Q: What is the target?

A: It is a spore coat U domain-containing protein from Geminicoccus. The site is a largely hydrophobic patch of strands and neighboring loops.

Q: Here is the target sequence: MNWPWPIMLGVAVLLAGGGPARAGCGVQIAALSFGVIDTARTNQATGKVTIRCDEPQTVQVGLSAGGGGVERRLAGPGRDVIPYFVFAAPGGMLPWGDGAVIGPPVAATLDGSAAVDLPAYGVIPPVPGTQPGTYADSLLVTIIF

And here is the starting design, a 75-residue minibinder: MIEIDLTRIETDEELREAVERAAIDLVRITGAEADDEDGRGVLEAERADGESVRFTVPLEKMLRFLKYLQRAMAR

Here is the predicted structure of the unmutated complex.
């Protein structure tokens, strides 16, 4: 194998906003991109879910498990995968999920005018022996009113 | 409350086995926090019968712990 690390192609998680047409709420997404990772180390990235509603309310914001099912995995060439985590706070202890095995949703309190930013903290643990390539996953963002 | 102290586990296989035993009937992760000064993480989960379980884990093992926990809970 002659591919040098860490020149692996970028790793990205697509966040798709599926917010229902509940009056006056919008979602904007900044994708969680790890760029080129060093497979010998823990790699980190930050994404963001931005929510704005026209009326004051508290909502729960869930992130789906992604294409890997019960574990978050970035899919690469062939059947290659990289595990990853998405945490709700810096320092990375509480997984951001949909309320089941992955982790709980995150509450957002809207004042009816200002946007609320919910940062997503992505982590890829060391993955020695990973084949070079593009690795990606897609997570659905759900707003529960 | 059930408390499970994983700070003295030495190998990854011991960690995996301990998590698999403790994850029986766990249905959701409910909370977590870090104690940066002591180098420990605390994670709370809930059993199907409503009882809470609290894990204390060395911070350097937290990601591997989460991997094993989520995998075991999904079985």
């Amino acid at each position: 194998m002659n591919w040098p690390w860490p020149i692996m192609l970028g790793v990205a998680v697509l966040l798709a906003g599926g917010g229902p047409a509940r009056a006056g709420c919008g979602v904007q997404i900044a994708a969680l991109s790890f760029g080129v990772i060093d497979t010998a180390r823990t790699n980190q990235a930050t994404g963001k879910v931005t929510i704005r509603c026209d009326e004051p309310q508290t909502v729960q914001v869930g992130l789906s498990a992604g294409g890997g099912g019960v574990e978050r995995r970035l899919a690469g060439p062939g059947r290659d995968v990289i595990p990853y985590f998405v945490f709700a706070a810096p320092g990375g202890m509480l997984p951001w999920g949909d309320g089941a095995v992955i982790g709980p949703p995150v509450a957002a309190t809207l004042d009816g005018s200002a946007a609320v930013d919910l940062p997503a903290y992505g982590v890829i643990p060391p993955v020695p022996g990973t084949q070079p390539g593009t690795y990606a996953d897609s997570l659905l963002v759900t707003i529960i009113f | 409350m059930i408390e499970i102290d994983l700070t003295r586990i030495e190998t990854d296989e011991e960690l995996r086995e301990a998590v698999e035993r403790a994850a029986i009937d766990l249905v959701r992760i409910t909370g977590a926090e870090a104690d940066d000064e002591d180098g420990r993480g605390v994670l709370e989960a809930e059993r199907a019968d409503g009882e809470s379980v609290r894990f204390t884990v060395p911070l350097e093992k937290m990601l591997r712990f989460l991997k094993y926990l989520q995998r075991a809970m999904a079985r």

How do they meet?

A: On the binder's second helix, Leu63 and Leu66 rest against the target's Phe85 and Phe87, while Gln70, Arg71, Met73 and Ala74 meet the target loops carrying Val70, Glu71, Val101 and Ile102. Binder Ala32, Ala34, Leu59 and Met62 gather around target Met93. All structures and binding effects here come from computation, not measurement.

Q: Would Glu33Arg/Leu66Phe hurt how this binder sticks to the target?

A: Yes, it's predicted to hurt badly. Glu33, on the binder's second strand, only grazes target Met93, whereas Leu66 nestles against target Phe85, Phe87 and Pro95. The variant cannot be placed reliably on the target. Crowding by the new ring is plausible, but this round cannot separate the substitutions.

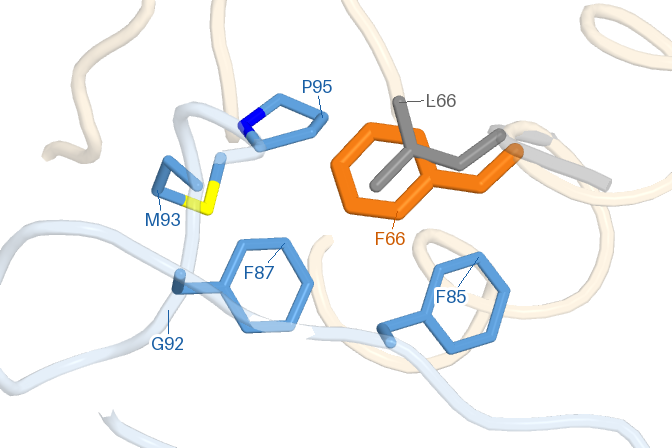
Leu66Phe laid onto the earlier pose near target Phe85, Phe87 and Pro95, with the old side chain gray, the new one orange and target residues blue. Each close-up shows one of several predicted models, with close polar atoms joined by dashes; only those that persist from model to model count as bonds in the text.

Q: Is Ala74Glu something I'd regret ordering?

A: Probably; predicted binding gets much worse. The small helix residue Ala74 sits against target Val70, and with glutamate no dependable binding arrangement emerges. A longer, charged side chain likely fits poorly beside that valine. The starting design remains the current lead.

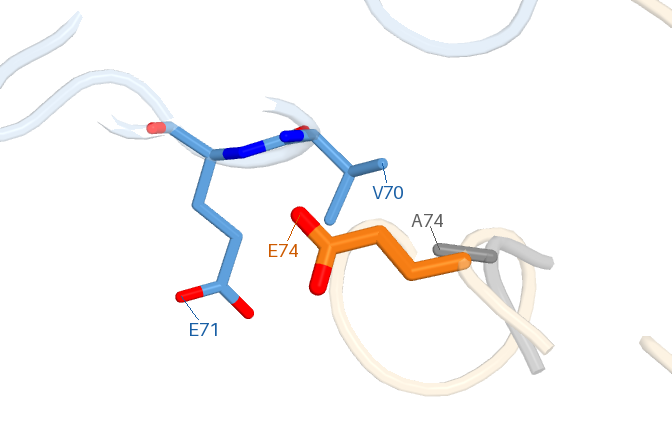
Ala74Glu laid onto the earlier pose, with target Val70 and Glu71.

Q: What's your best estimate: does Leu43Trp strengthen, weaken or preserve binding?

A: Strengthens it greatly, by this prediction, so it becomes the current lead. Leu43, on the binder's third strand, hardly reaches target Met93. Tryptophan lies against that methionine and hydrogen-bonds to its backbone. Its broad ring and NH donor apparently outweigh a contact lost elsewhere, between binder Leu63 and target Val123.

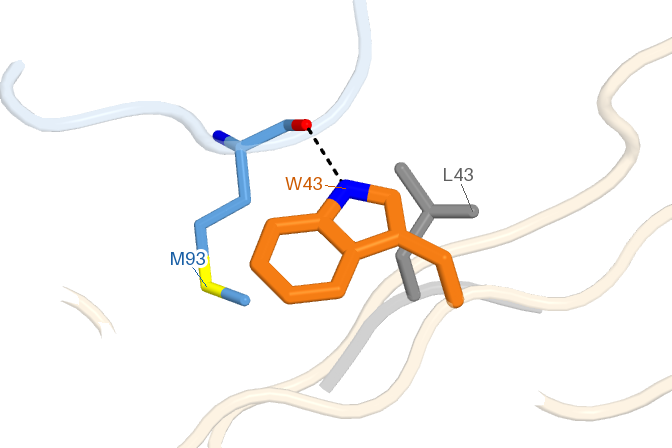
Leu43Trp beside target Met93.

Q: Would adding Glu33Tyr hurt the current lead?

A: No, it's predicted to have no real effect. Tyrosine, like glutamate, only skims target Met93 from this strand position, so the ring seems to add nothing useful. The substitution is not kept.

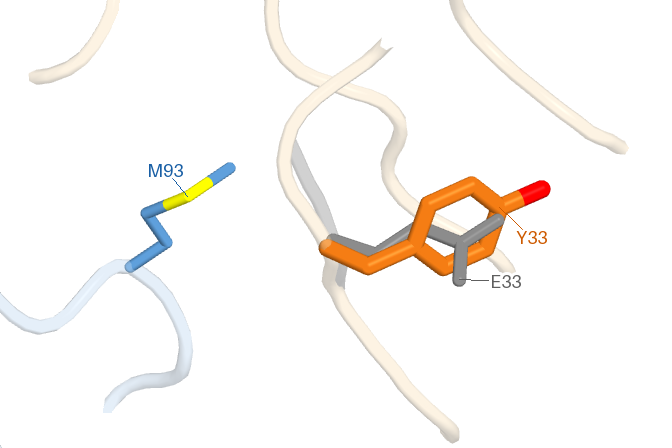
Glu33Tyr beside target Met93.

Q: Would I regret ordering Arg28Ala/Met73Leu?

A: Probably; modelled binding gets worse, so neither is kept. Binder position 28, on the second strand, stays at the fringe of target Gly99 and Ala100. On the helix, leucine loses most of Met73's contact with target Val101. Binder Gln70 also slips off that valine, and binder Leu63 off target Phe87. Looser helix packing may be the cost, though neither substitution is isolated.

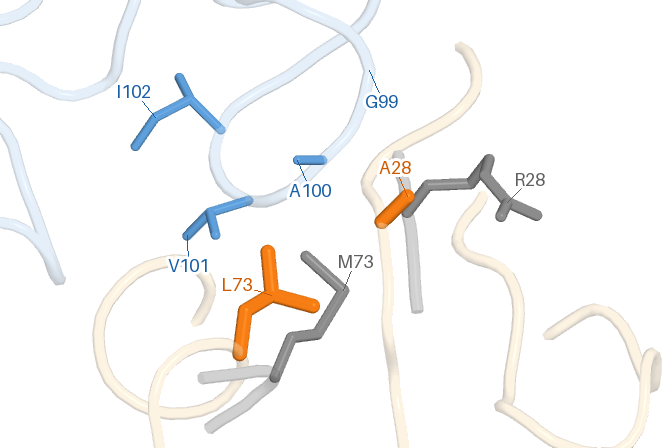
Arg28Ala/Met73Leu with target Gly99, Ala100, Val101 and Ile102.

Q: Does Leu66Phe by itself strengthen, weaken or preserve binding?

A: Weakens it sharply, by this prediction. Leucine's fit against target Phe85, Phe87 and Pro95 gives way to an uncertain placement. Aromatic neighbors do not guarantee room for another ring, and this substitution could be enough to explain the first round.

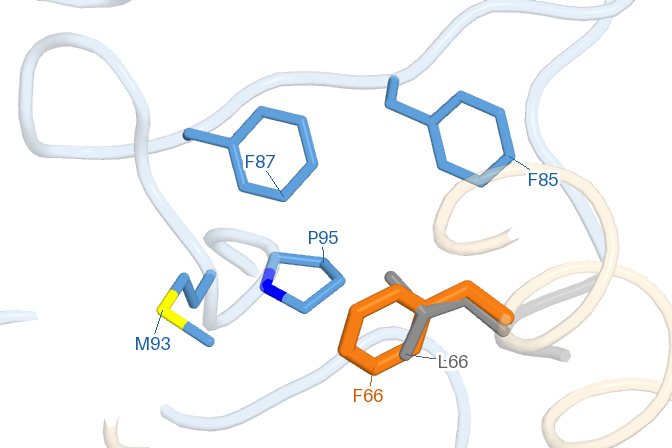
Leu66Phe with target Phe85, Phe87, Met93 and Pro95.

Q: Would Gln70Arg hurt binding?

A: Yes, it's predicted to hurt a great deal. In the current lead, this helix glutamine touches target Val101 and Ile102 and hydrogen-bonds to the Ile102 backbone. Arginine yields no convincing complex, perhaps because its longer, charged side chain cannot reproduce that geometry.

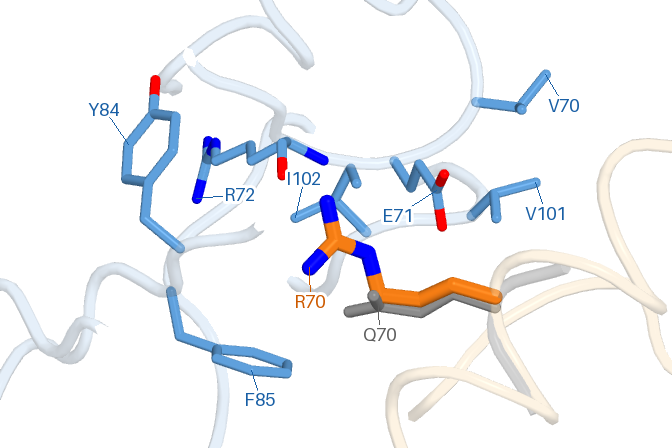
Gln70Arg laid onto the earlier pose, with target residues including Phe85, Val101 and Ile102.

Q: Is Leu66Glu an order I'd regret?

A: Probably; computed binding is far worse, with no trustworthy docking arrangement. Putting a carboxylate where leucine meets target Phe85, Phe87 and Pro95 would strip water from a charge without offering it a partner. Together with the phenylalanine result, this suggests that both size and hydrophobicity matter here.

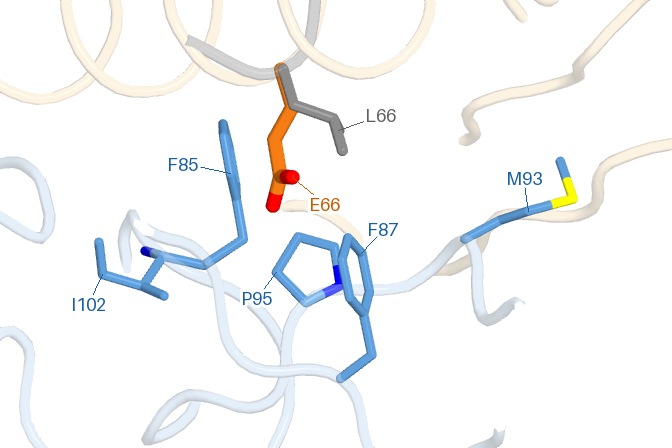
Leu66Glu laid onto the earlier pose, with target Phe85, Phe87 and Pro95.

Q: What's your estimate for Trp43Met: stronger, weaker or preserved?

A: Much weaker, as modelled, so Trp43 stays. Methionine only brushes target Met93, and the backbone hydrogen bond disappears. Leucine behaves similarly at this strand position, which suggests that hydrophobicity is insufficient without tryptophan's broad surface, its donor, or both.

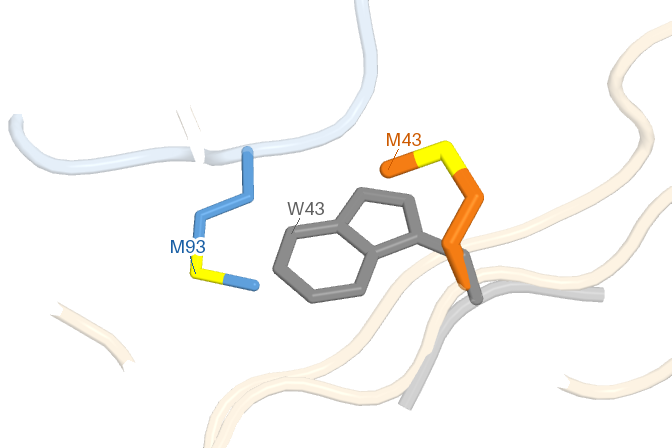
Trp43Met beside target Met93.

Q: Would Arg71Met hurt how the binder sticks?

A: No, little change is expected. The binder's helix residue Arg71 lies against the target's Glu71 and forms a salt bridge with it. Methionine keeps the contact without the charge pairing, so the bridge seems to contribute little, as is common where water competes. The current lead keeps arginine.

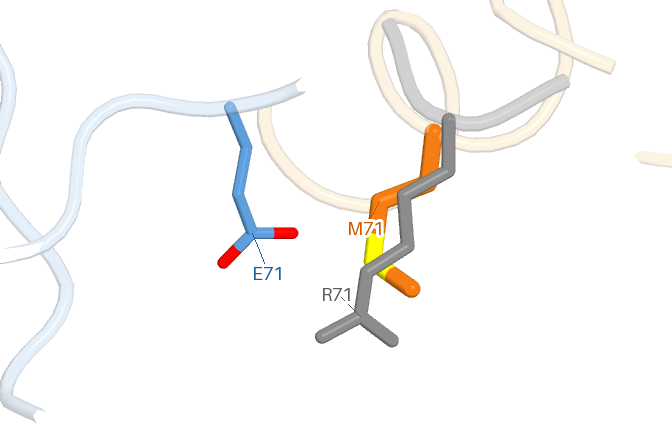
Binder Arg71Met beside target Glu71.

Q: Would I be sorry to order Leu59Phe/Leu63Gln?

A: Probably; predicted binding falls steeply. Binder Leu59, in a loop, touches target Met93, and binder Leu63 covers target Phe85 and Phe87. The variant has no well-defined position on the target. Polar glutamine may suit those rings poorly, or phenylalanine may crowd the methionine; the pair leaves that open.

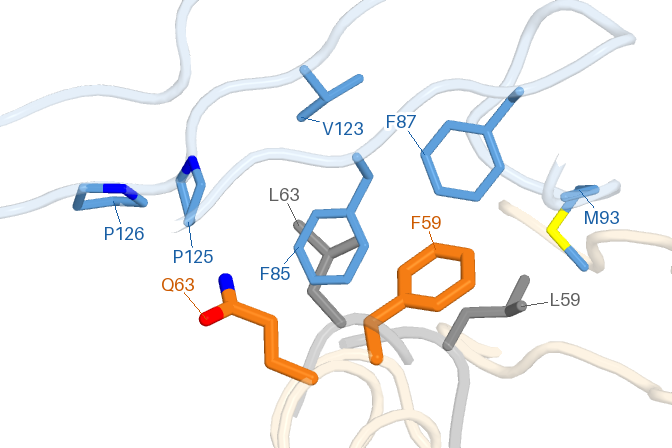
Leu59Phe/Leu63Gln with target residues including Phe85, Phe87 and Met93.

Q: Does Gly41Met/Met73Tyr strengthen, weaken or preserve binding?

A: Weakens it greatly, by this prediction. Gly41, on the binder's third strand, scarcely meets target Met93, while binder Met73 leans on target Val101. With both enlarged, the complex is too uncertain to show new contacts. Added bulk could be the trouble at either position.

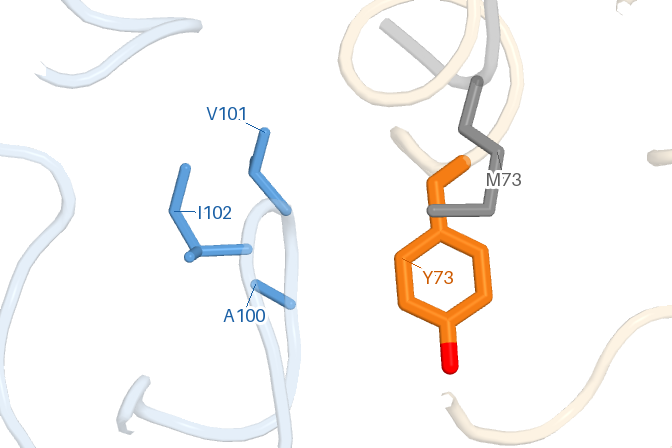
Met73Tyr with target Ala100, Val101 and Ile102.

Q: Would Gln70Ile/Ala74Asp hurt?

A: Yes, it's predicted to hurt severely, leaving no reliable bound structure. Isoleucine's side chain cannot make glutamine's hydrogen bond to target Ile102, and aspartate puts a charge where alanine meets target Val70 and Val101. Either helix substitution could be responsible.

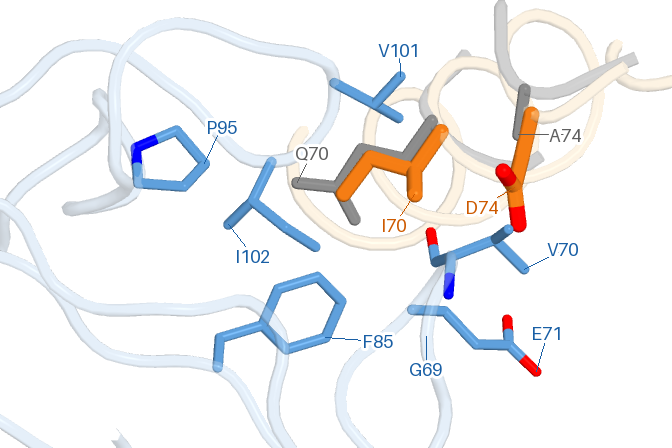
Gln70Ile/Ala74Asp laid onto the earlier pose, with target Val70, Val101 and Ile102.

Q: Is Gln70Asn something I'd regret, binding-wise?

A: Probably; modelled binding gets much worse. Asparagine still touches target Ile102, but it loses the packing against target Val101, and its hydrogen bond moves from the backbone of Ile102 to that of Val101. The same amide on a side chain one carbon shorter apparently has the wrong reach.

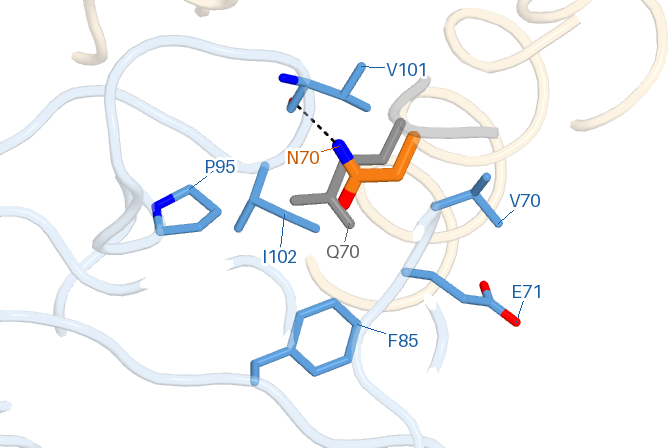
Gln70Asn with target residues including Val101 and Ile102.

Q: What's your best estimate of how Met62Leu affects binding?

A: It weakens it substantially, according to the prediction. Both side chains reach target Met93 from the helix, and binder Ala34 even gains contact with that residue. The contacts do not explain this loss.

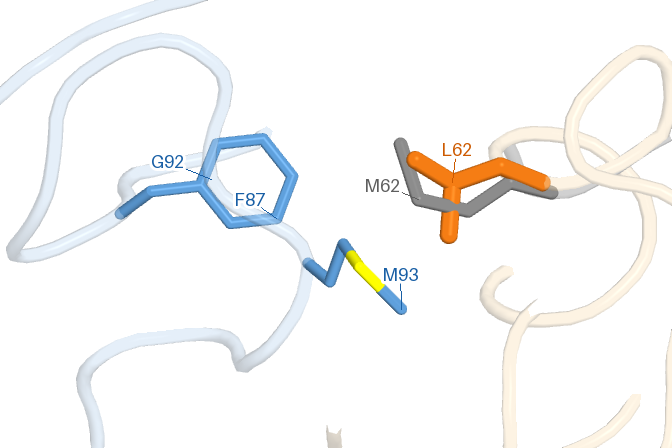
Met62Leu with target Phe87, Gly92 and Met93.

Q: Would Met62Asn/Leu63Trp hurt binding?

A: Yes, a large loss is predicted, so the current lead still carries only Leu43Trp. Asn62 stays against target Met93, while Trp63 keeps target Phe85 and trades Phe87 for Val123 and Pro125. Elsewhere, binder Trp43 loses its hydrogen bond, binder Leu59 leaves target Met93, and binder Leu66 leaves target Phe87. The interface seems to shift, though neither substitution can be blamed alone.

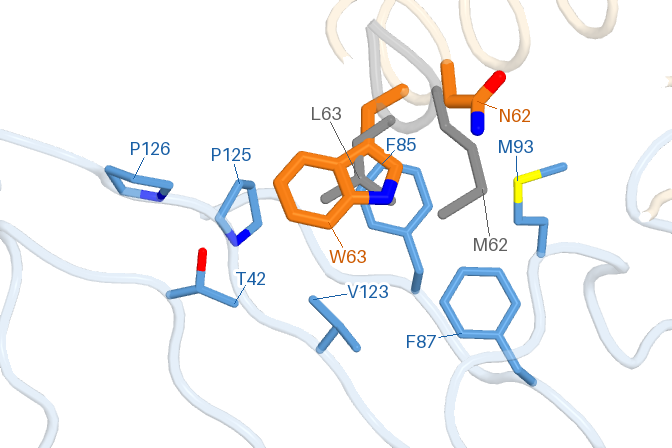
Met62Asn/Leu63Trp with target Phe85, Phe87, Met93, Val123 and Pro125.

Q: Is Leu63Phe/Met73Ile something I'd regret ordering?

A: No, it improves predicted binding and becomes the current lead. Phe63 keeps leucine's contacts with target Phe85 and Phe87 and extends to target Val123 and Pro125. Farther along the helix, Ile73 rests on target Val101 as methionine does. Wider hydrophobic coverage by the ring is a plausible reason, but neither substitution is tried alone.

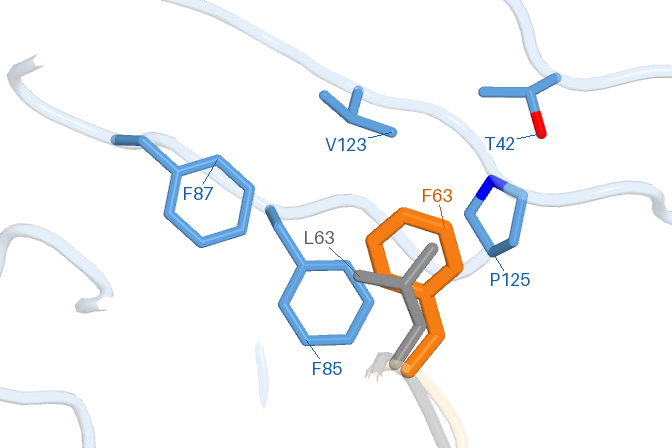
Leu63Phe with target Phe85, Phe87, Val123 and Pro125.

Q: Which design comes out best overall?

A: The one carrying Leu43Trp/Leu63Phe/Met73Ile. It is predicted to bind far better than the start, with a confidently modelled interface.

Its sequence is: MIEIDLTRIETDEELREAVERAAIDLVRITGAEADDEDGRGVWEAERADGESVRFTVPLEKMFRFLKYLQRAIAR

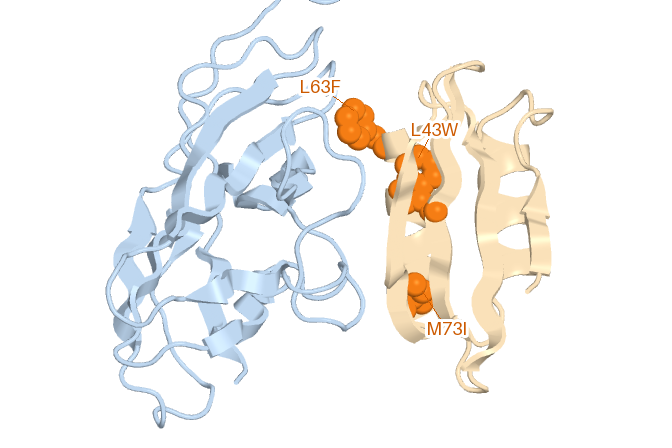
The whole final complex, with the target pale blue, the binder pale orange and the Leu43Trp/Leu63Phe/Met73Ile side chains as orange spheres.

Q: So what does this target want from a binder?

A: The predictions favor closely fitted hydrophobic side chains, supported by hydrogen bonds to the target's loop backbone. Around target Met93, they favor tryptophan at binder position 43, which offers both surface and a donor, alongside Ala32, Leu59 and Met62. Even leucine is a poor replacement for that binder methionine.

Over target Phe85 and Phe87, they favor leucine at binder position 66 and a hydrophobic residue at 63, with Phe63 doing best in combination with Ile73 against target Val101. Binder position 70 seems to need glutamine's reach to the target Ile102 backbone, and position 74 does best as the small, uncharged alanine among the residues tried.

The predictions argue against phenylalanine or glutamate at binder position 66, arginine or asparagine at 70, and acidic residues at 74. Glutamine or tryptophan at 63 and leucine or tyrosine at 73 are also suspect, though they appear only in pairs. Binder positions 33 and 71 look more forgiving, accepting tyrosine and methionine respectively with little change in expected binding.